The starting design was a 94-residue minibinder that lay with its fourth and fifth helices against its target, an anti-sigma factor antagonist from Streptomyces. Every structure and every effect on binding described here was computed rather than measured.

Target sequence: MAAEDAPEAEAAGTEHRGPHVVRVSGEMDLDHAGALRETLAAALARAPEGAEIIVDLRNSSFCDSAGLNTLLDARRQAVRTGHVLRLAAPSHQLLRLLELTGSGGSFPLDATVPG

Starting binder sequence: SDKYVELYRKVLAYLKTLGGKPIKEGDLIDVMRMMAKAIGLSTDKVLEIVKDPDIPEIMLRHLKKIAKSEEEVDPALVQQLKDNTQNLKRKIHQ

Structure prediction before any mutation:
């Protein structure tokens, strides 16, 4: 007589590497570039292999060359470690700066922030 | 390079002549002309470029930081001056 199996009512979960979101509040300029650099470096260091890092820019309306260079440096680090750095909700001002500097193709862009 | 350090010193000296007064559009135009001259470019388009939606704001904020600097030469501010000069060059060539 076969033993009764317990019902498996739970939906099978797919194990996901969820996006790591770095929320930026305020300006990405010379005064804030050091803190931004440290935050992005820490996020990349903690990211599981193959994870994407999302930089949430909803609350960041200004970026100068120091801010842009910080983002580009973080992108280079992400490439070296097998990660993708995405920009979510970039300001129009940042988009114009990326275009002006020839960096428009440097980042995948999202109009909205996941979650 | 020595070129951008020399430009930085000239810009700082110019800003000191303002005596702490707010930097006006005419002052910004003067600095943009200094930048174009430093890299051998005509200043003819500066009046048009000062009306760009972004370059004046980025430059104004940078100049305010230079004006507040107590150091004779701040390497981070020199690097920003170089970057802003290259962006001005890109606009001149558009």
């Amino acid at each position: 007589m076969a033993a009764e199996d317990a019902p498996e009512a739970e939906a099978a979960g797919t194990e996901h590497r969820g996006p790591h979101v770095v929320r930026v509040s305020g300006e990405m300029d010379l005064d804030h570039a050091g803190a931004l650099r440290e935050t992005l470096a820490a996020a990349l260091a903690r990211a599981p292999e193959g994870a994407e890092i999302i930089v949430d820019l909803r609350n960041s309306s200004f970026c100068d060359s120091a801010g842009l260079n910080t983002l580009l440096d973080a992108r280079r680090q992400a490439v070296r470690t097998g990660h993708v750095l995405r920009l979510a909700a970039p300001s129009h001002q940042l988009l114009r700066l990326l275009e002006l500097t020839g960096s428009g193709g440097s980042f995948p862009l999202d109009a909205t922030v996941p979650g | 390079s020595d070129k951008y350090v020399e430009l930085y010193r000239k810009v700082l000296a110019y800003l000191k002549t303002l005596g702490g007064k707010p930097i006006k559009e005419g002052d910004l135009i003067d600095v943009m002309r200094m930048m174009a001259k430093a890299i051998g470019l005509s200043t003819d388009k500066v009046l048009e470029i000062v009306k760009d939606p972004d370059i004046p704001e980025i430059m104004l904020r940078h100049l305010k930081k230079i004006a507040k600097s107590e150091e004779e030469v701040d390497p981070a501010l020199v690097q920003q001056l170089k970057d802003n000069t290259q962006n001005l060059k890109r606009k001149i060539h558009q």

From the binder's fourth helix, Glu57, Ile58 and Arg61 gathered around target Phe62. The fifth helix ran from target Leu30, past the polar group of Asp64, Ser65 and Asn69, to Leu100 and Thr101. In a binder loop, Asp54 paired with target Arg96. Each round tested a variant against the best design up to that point, called the parent sequence.

Round 1 introduced Leu60Val/Gln86Glu, in the fourth and fifth helices, where neither original residue had a steady contact with the target. The prediction was a large regression from the parent sequence. The variant could not be placed on the target with confidence. Valine suits helices less well than leucine, but the contacts did not explain the loss, and neither mutation was tested alone.

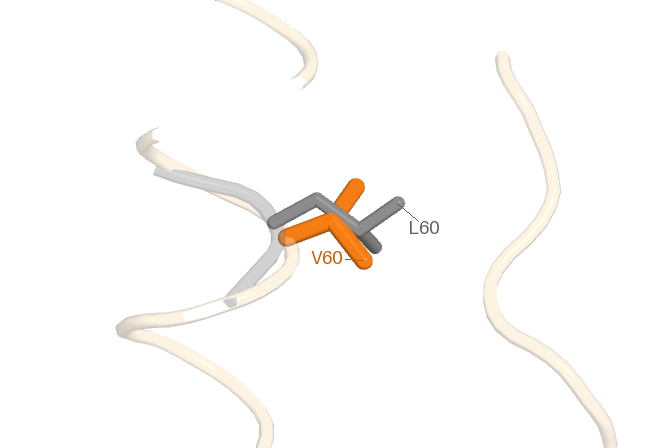
Leu60Val laid onto the parent's pose, with the old side chain gray and the new one orange; target residues, blue in the close-ups, are here too distant to be drawn. Each close-up shows one of several predicted models, with close polar atoms joined by dashes; the text follows the consensus of the predictions, so the two can differ.

Round 2 made Arg90Phe in the fifth helix, where the arginine rested against target Leu100 and Thr101. The variant was predicted to engage the target far less strongly than the parent sequence did. No reliable binding geometry emerged. Arginine can pack with its flexible stem while keeping its charged tip in water, an arrangement that a rigid ring may have been unable to copy.

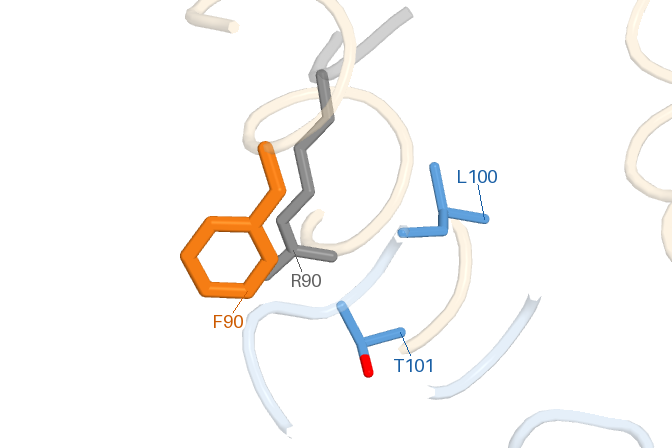
Arg90Phe with target Leu100 and Thr101.

Round 3 tried Asn87Ile, one helical turn away, where the asparagine lay against target Leu100. With this mutation, the predicted affinity rose, and the variant became the parent sequence. Ile87 packed against target Thr101. Elsewhere, binder Asp52 gained a salt bridge to target Arg96, binder Lys91 came close to that same arginine, and binder Arg90 exchanged its packing on Leu100 for a hydrogen bond to that residue's backbone. A hydrocarbon side chain probably suited this largely nonpolar patch better than an amide.

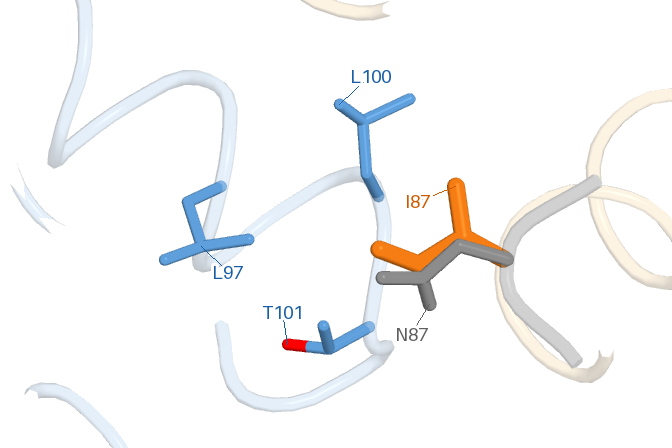
Asn87Ile with target Leu97, Leu100 and Thr101.

Round 4 combined Leu47Lys/Gln94Glu, in the third helix and at the chain's end, replacing residues with no lasting target contact. Introducing the pair raised the computed affinity greatly, and both were carried forward. Neither new residue touched the target steadily in this model, so the contacts left the gain unexplained, and it could not be assigned to either mutation.

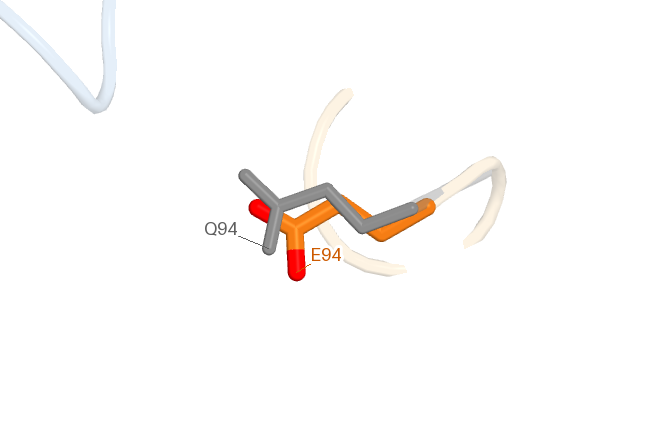
Gln94Glu, with no target residue near enough to be drawn.

Round 5 made Arg61Trp, at an arginine that formed a salt bridge with target Glu27 and leaned on Phe62. The modelled result was a large step back from the parent sequence. Tryptophan touched both residues but could not pair charges with Glu27. Binder Ile58 also lost its packing on Phe62, although binder Gln80 gained a hydrogen bond to target Ser65. The missing salt bridge and the disturbed packing were the likely costs.

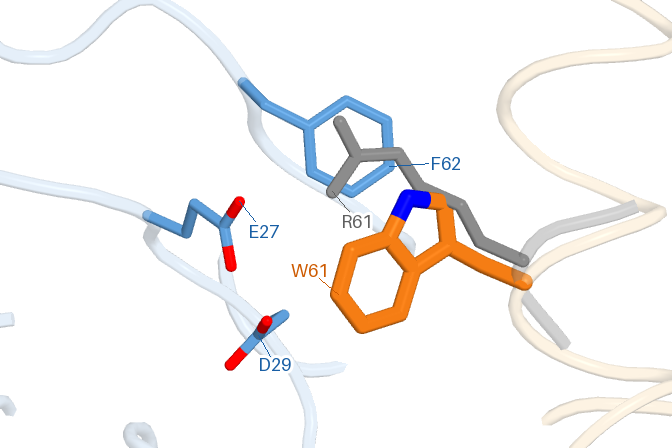
Arg61Trp with target Glu27, Asp29 and Phe62.

Round 6 introduced Ile55Gln/Ile87Tyr. Both isoleucines touched target Leu100, and Ile87 also met Thr101. The variant was expected to bind much less strongly than the parent sequence. Its position on the target was uncertain. Added polarity at 55, added bulk at 87, or both could have spoiled the fit around Leu100.

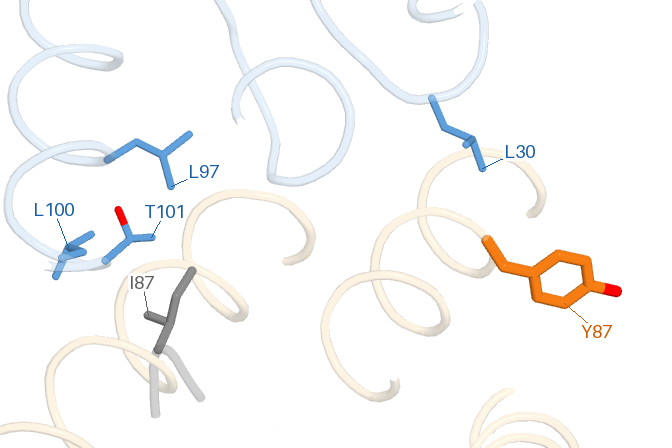
Ile87Tyr laid onto the parent's pose, with target Leu30, Leu97, Leu100 and Thr101.

Round 7 tested Ile58Val, shortening a fourth-helix residue that packed against target Phe62. With valine in place, the predicted affinity fell. The new side chain only grazed target Phe62, Cys63, Gln93 and Leu97, which suggested that isoleucine's extra carbon helped fill the space among them.

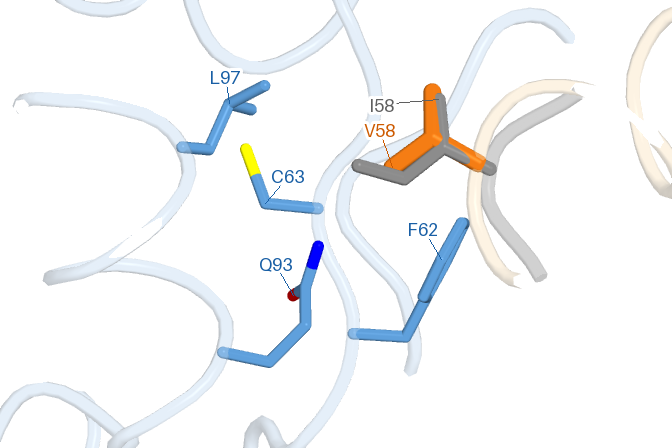
Ile58Val with target Phe62, Cys63, Gln93 and Leu97.

Round 8 made Asp83Glu in the fifth helix, where the aspartate sat against target Ser65 and hydrogen-bonded to both Ser65 and Asn69. The mutation lowered the computed affinity sharply. Glutamate kept all these contacts, and binder Asp54 gained packing on target Gln93, so the contacts alone did not account for the loss. The longer side chain may have reached the same partners only under strain.

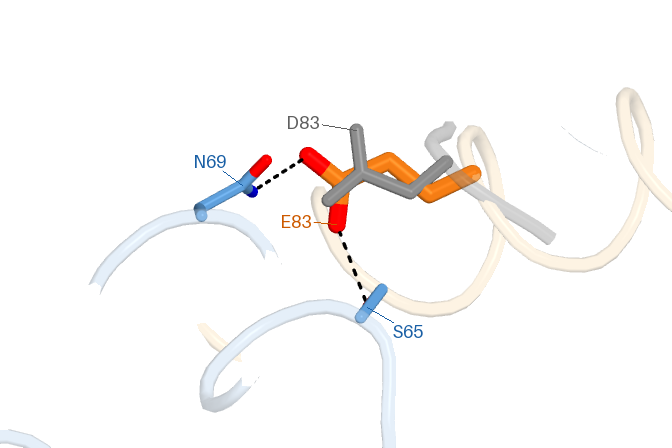
Asp83Glu with target Ser65 and Asn69.

Round 9 combined Gln80Val/Asp83Ser. Binder Gln80 had touched target Leu30 and hydrogen-bonded to Asp64, beside the bonds from Asp83 to target Ser65 and Asn69. The prediction was a severe regression from the parent sequence. No dependable complex was obtained. Valine's side chain cannot form hydrogen bonds and serine has less reach than aspartate, so either could have broken this polar network.

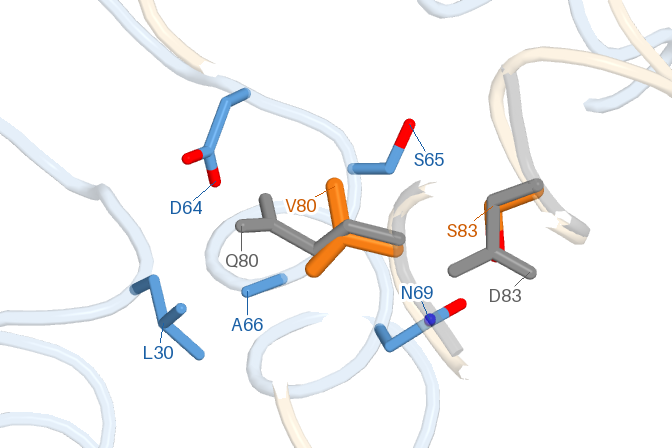
Gln80Val/Asp83Ser with target Leu30, Asp64, Ser65, Ala66 and Asn69.

Round 10 introduced Arg61Lys/Asp83Leu, changing the partner of target Glu27 and Phe62 together with that of Ser65 and Asn69. In the calculation, this variant engaged the target far less strongly than the parent sequence did. It found no convincing placement. Lysine kept the positive charge without arginine's flat tip, and leucine offered no polar group, but their effects could not be separated.

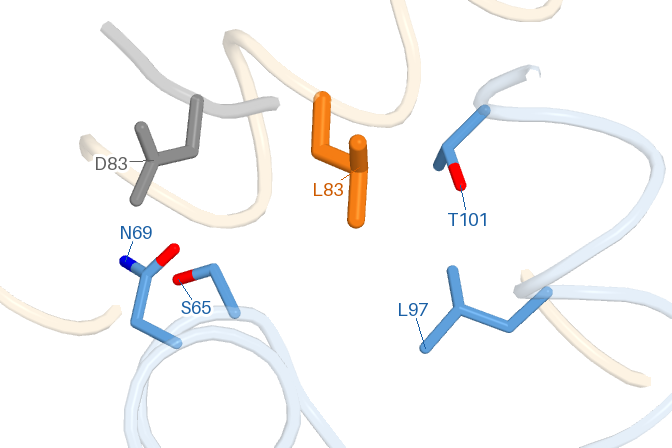
Asp83Leu with target Ser65, Asn69, Leu97 and Thr101.

Round 11 tried Glu57Ser, where the glutamate lay along target Phe62. With serine introduced, the modelled affinity dropped. The short side chain scarcely reached the ring. Despite its charge, glutamate had probably supplied useful packing through its methylene groups.

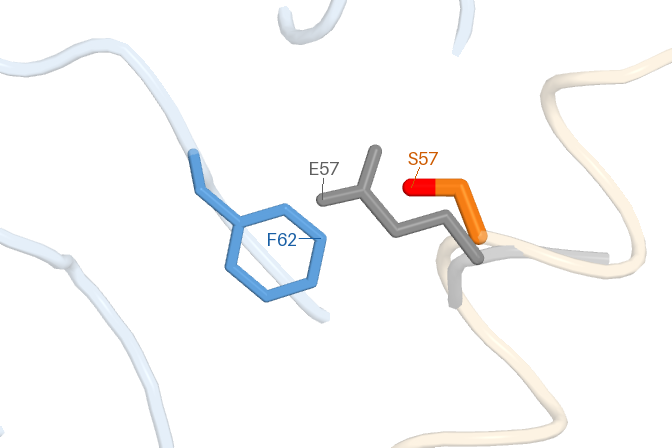
Glu57Ser with target Phe62.

Round 12 made Lys91Gln in the fifth helix, where the lysine touched target Leu100 and sat near the like charge of Arg96. The mutation kept the predicted affinity about the same and was not carried forward. Glutamine preserved the Leu100 contact without the charge, implying that relief of this repulsion was worth little by itself.

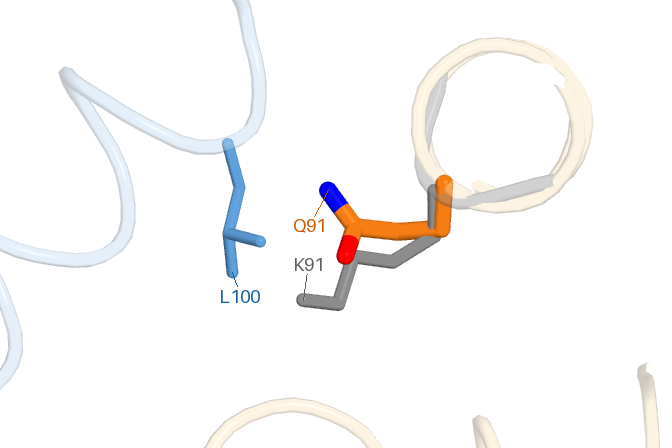
Lys91Gln with target Leu100.

Round 13 tested Ile55Glu, at the fourth-helix isoleucine resting on target Leu100. The computed outcome was a large decline from the parent sequence. Glutamate only brushed Leu100. Binder Asp54 lost its salt bridge to target Arg96, and binder Arg90 lost its hydrogen bond to the Leu100 backbone. A carboxylate, which is costly to strip of water, was presumably a poor neighbour for leucine.

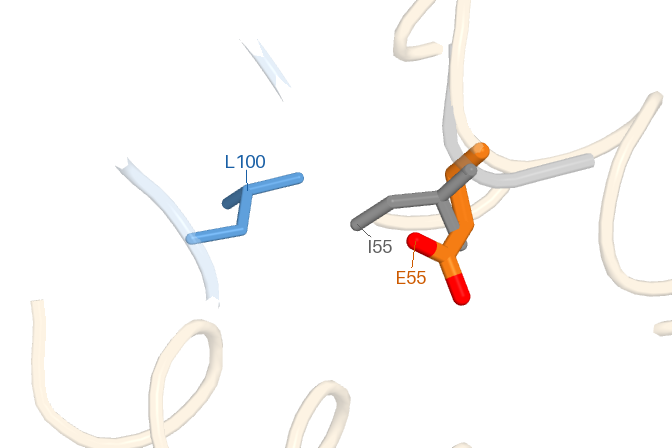
Ile55Glu with target Leu100.

Round 14 combined Asp52Glu/Gln80Asp. The loop aspartate had paired with target Arg96, while the glutamine met target Leu30 and Asp64. The variant was predicted to bind far more weakly than the parent sequence. Glu52 kept the salt bridge, but Asp80 lost the glutamine's contacts and set a negative charge beside Asp64. Binder Asp83 lost its bond to Ser65, and binder Asp54 traded its Arg96 bridge for packing on target Gln93, while the backbone of binder Pro53 gained a bond to Arg96. Repulsion at position 80 was a plausible cause, though it was not isolated.

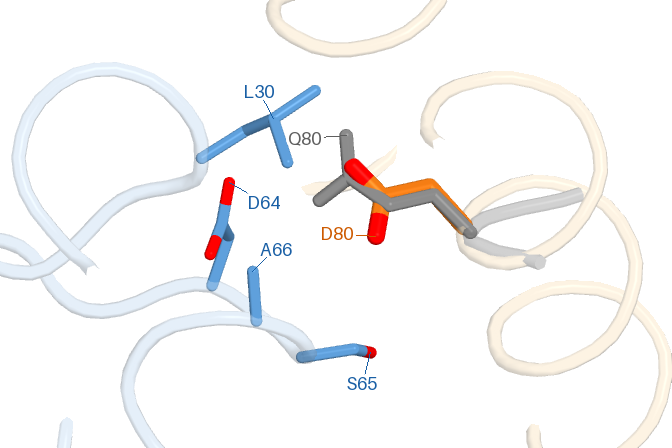
Gln80Asp with target Leu30, Asp64, Ser65 and Ala66.

Round 15 made Lys91Ala, again replacing the lysine beside target Leu100 and Arg96. With alanine introduced, the predicted affinity rose, and the variant became the parent sequence. Ala91 hardly touched Leu100, but binder Ile87 now reached target Leu97, and binder Asp54 hydrogen-bonded to target His92 and packed against Gln93. In exchange, the binder gave up the bridge from Asp54 to Arg96, the packing of Leu77 on Leu30 and the bond from Arg90 to the Leu100 backbone. Since glutamine had removed the same charge without benefit, alanine's small size or its preference for helices may have let the neighbours settle better.

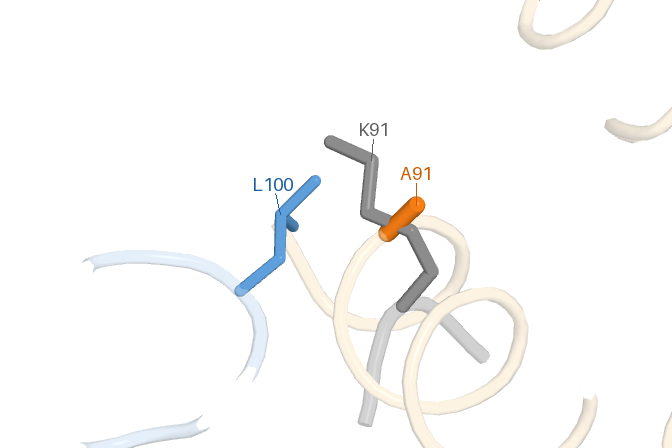
Lys91Ala with target Leu100.

Round 16 tried Ile87Trp, where the isoleucine now contacted target Leu97, Leu100 and Thr101. Introducing tryptophan lowered the expected affinity, and the parent sequence was retained. The indole met Leu100 and Thr101 but no longer packed on Leu97, perhaps because it was too broad to sit as deeply.

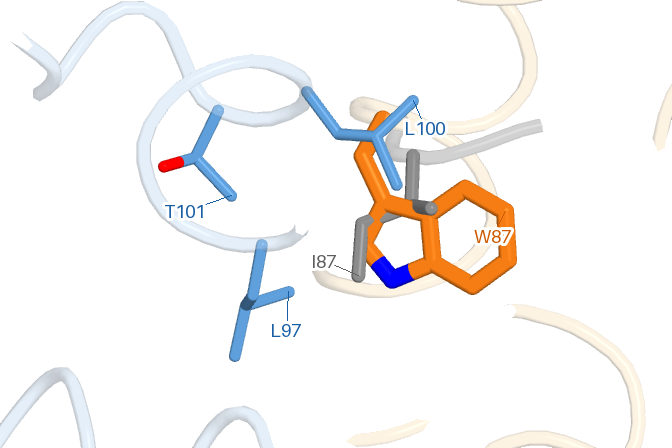
Ile87Trp with target Leu97, Leu100 and Thr101.

The best design overall was that of round 15, carrying Leu47Lys/Asn87Ile/Lys91Ala/Gln94Glu. It was predicted to bind far better than the starting design, and its interface was modelled with confidence. In that model, binder Glu94 joined Asp52 in pairing with target Arg96, although it also lay near the like charge of target Glu99. Binder Lys65, first paired with target Asp29, now bridged to Asp31.

Final binder sequence: SDKYVELYRKVLAYLKTLGGKPIKEGDLIDVMRMMAKAIGLSTDKVKEIVKDPDIPEIMLRHLKKIAKSEEEVDPALVQQLKDNTQILKRAIHE

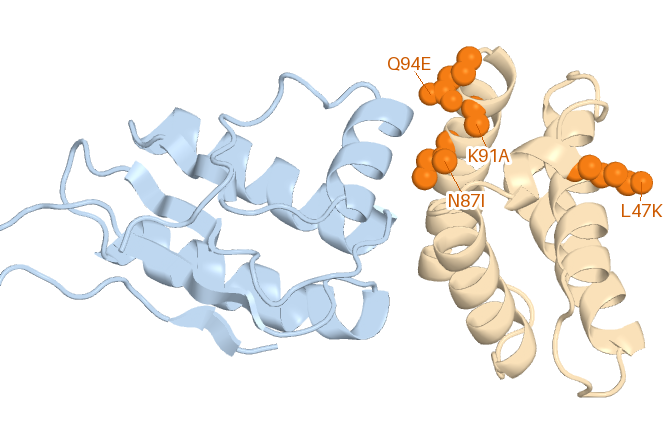
The whole final complex, with the target pale blue, the binder pale orange and the side chains that differ from the start shown as orange spheres.

Taken together, the predictions favored closely fitted side chains on two nonpolar areas of the target. At Leu97, Leu100 and Thr101, they preferred isoleucine at binder positions 55 and 87, with arginine at 90 and a small alanine at 91. Around target Phe62, they preferred the full reach of binder Glu57 and Ile58, together with Arg61, which both packed on the ring and paired with target Glu27. Between these areas, target Asp64, Ser65 and Asn69 were best served by a neutral glutamine at binder position 80 and a short aspartate at 83. Acidic binder residues flanked target Arg96, and Lys47 and Glu94 were supported only as a pair. The predictions counted against aromatic replacements at 61, 87 and 90, shorter side chains at 57 and 58, a longer one at 83, and negative charge at 55 and probably at 80.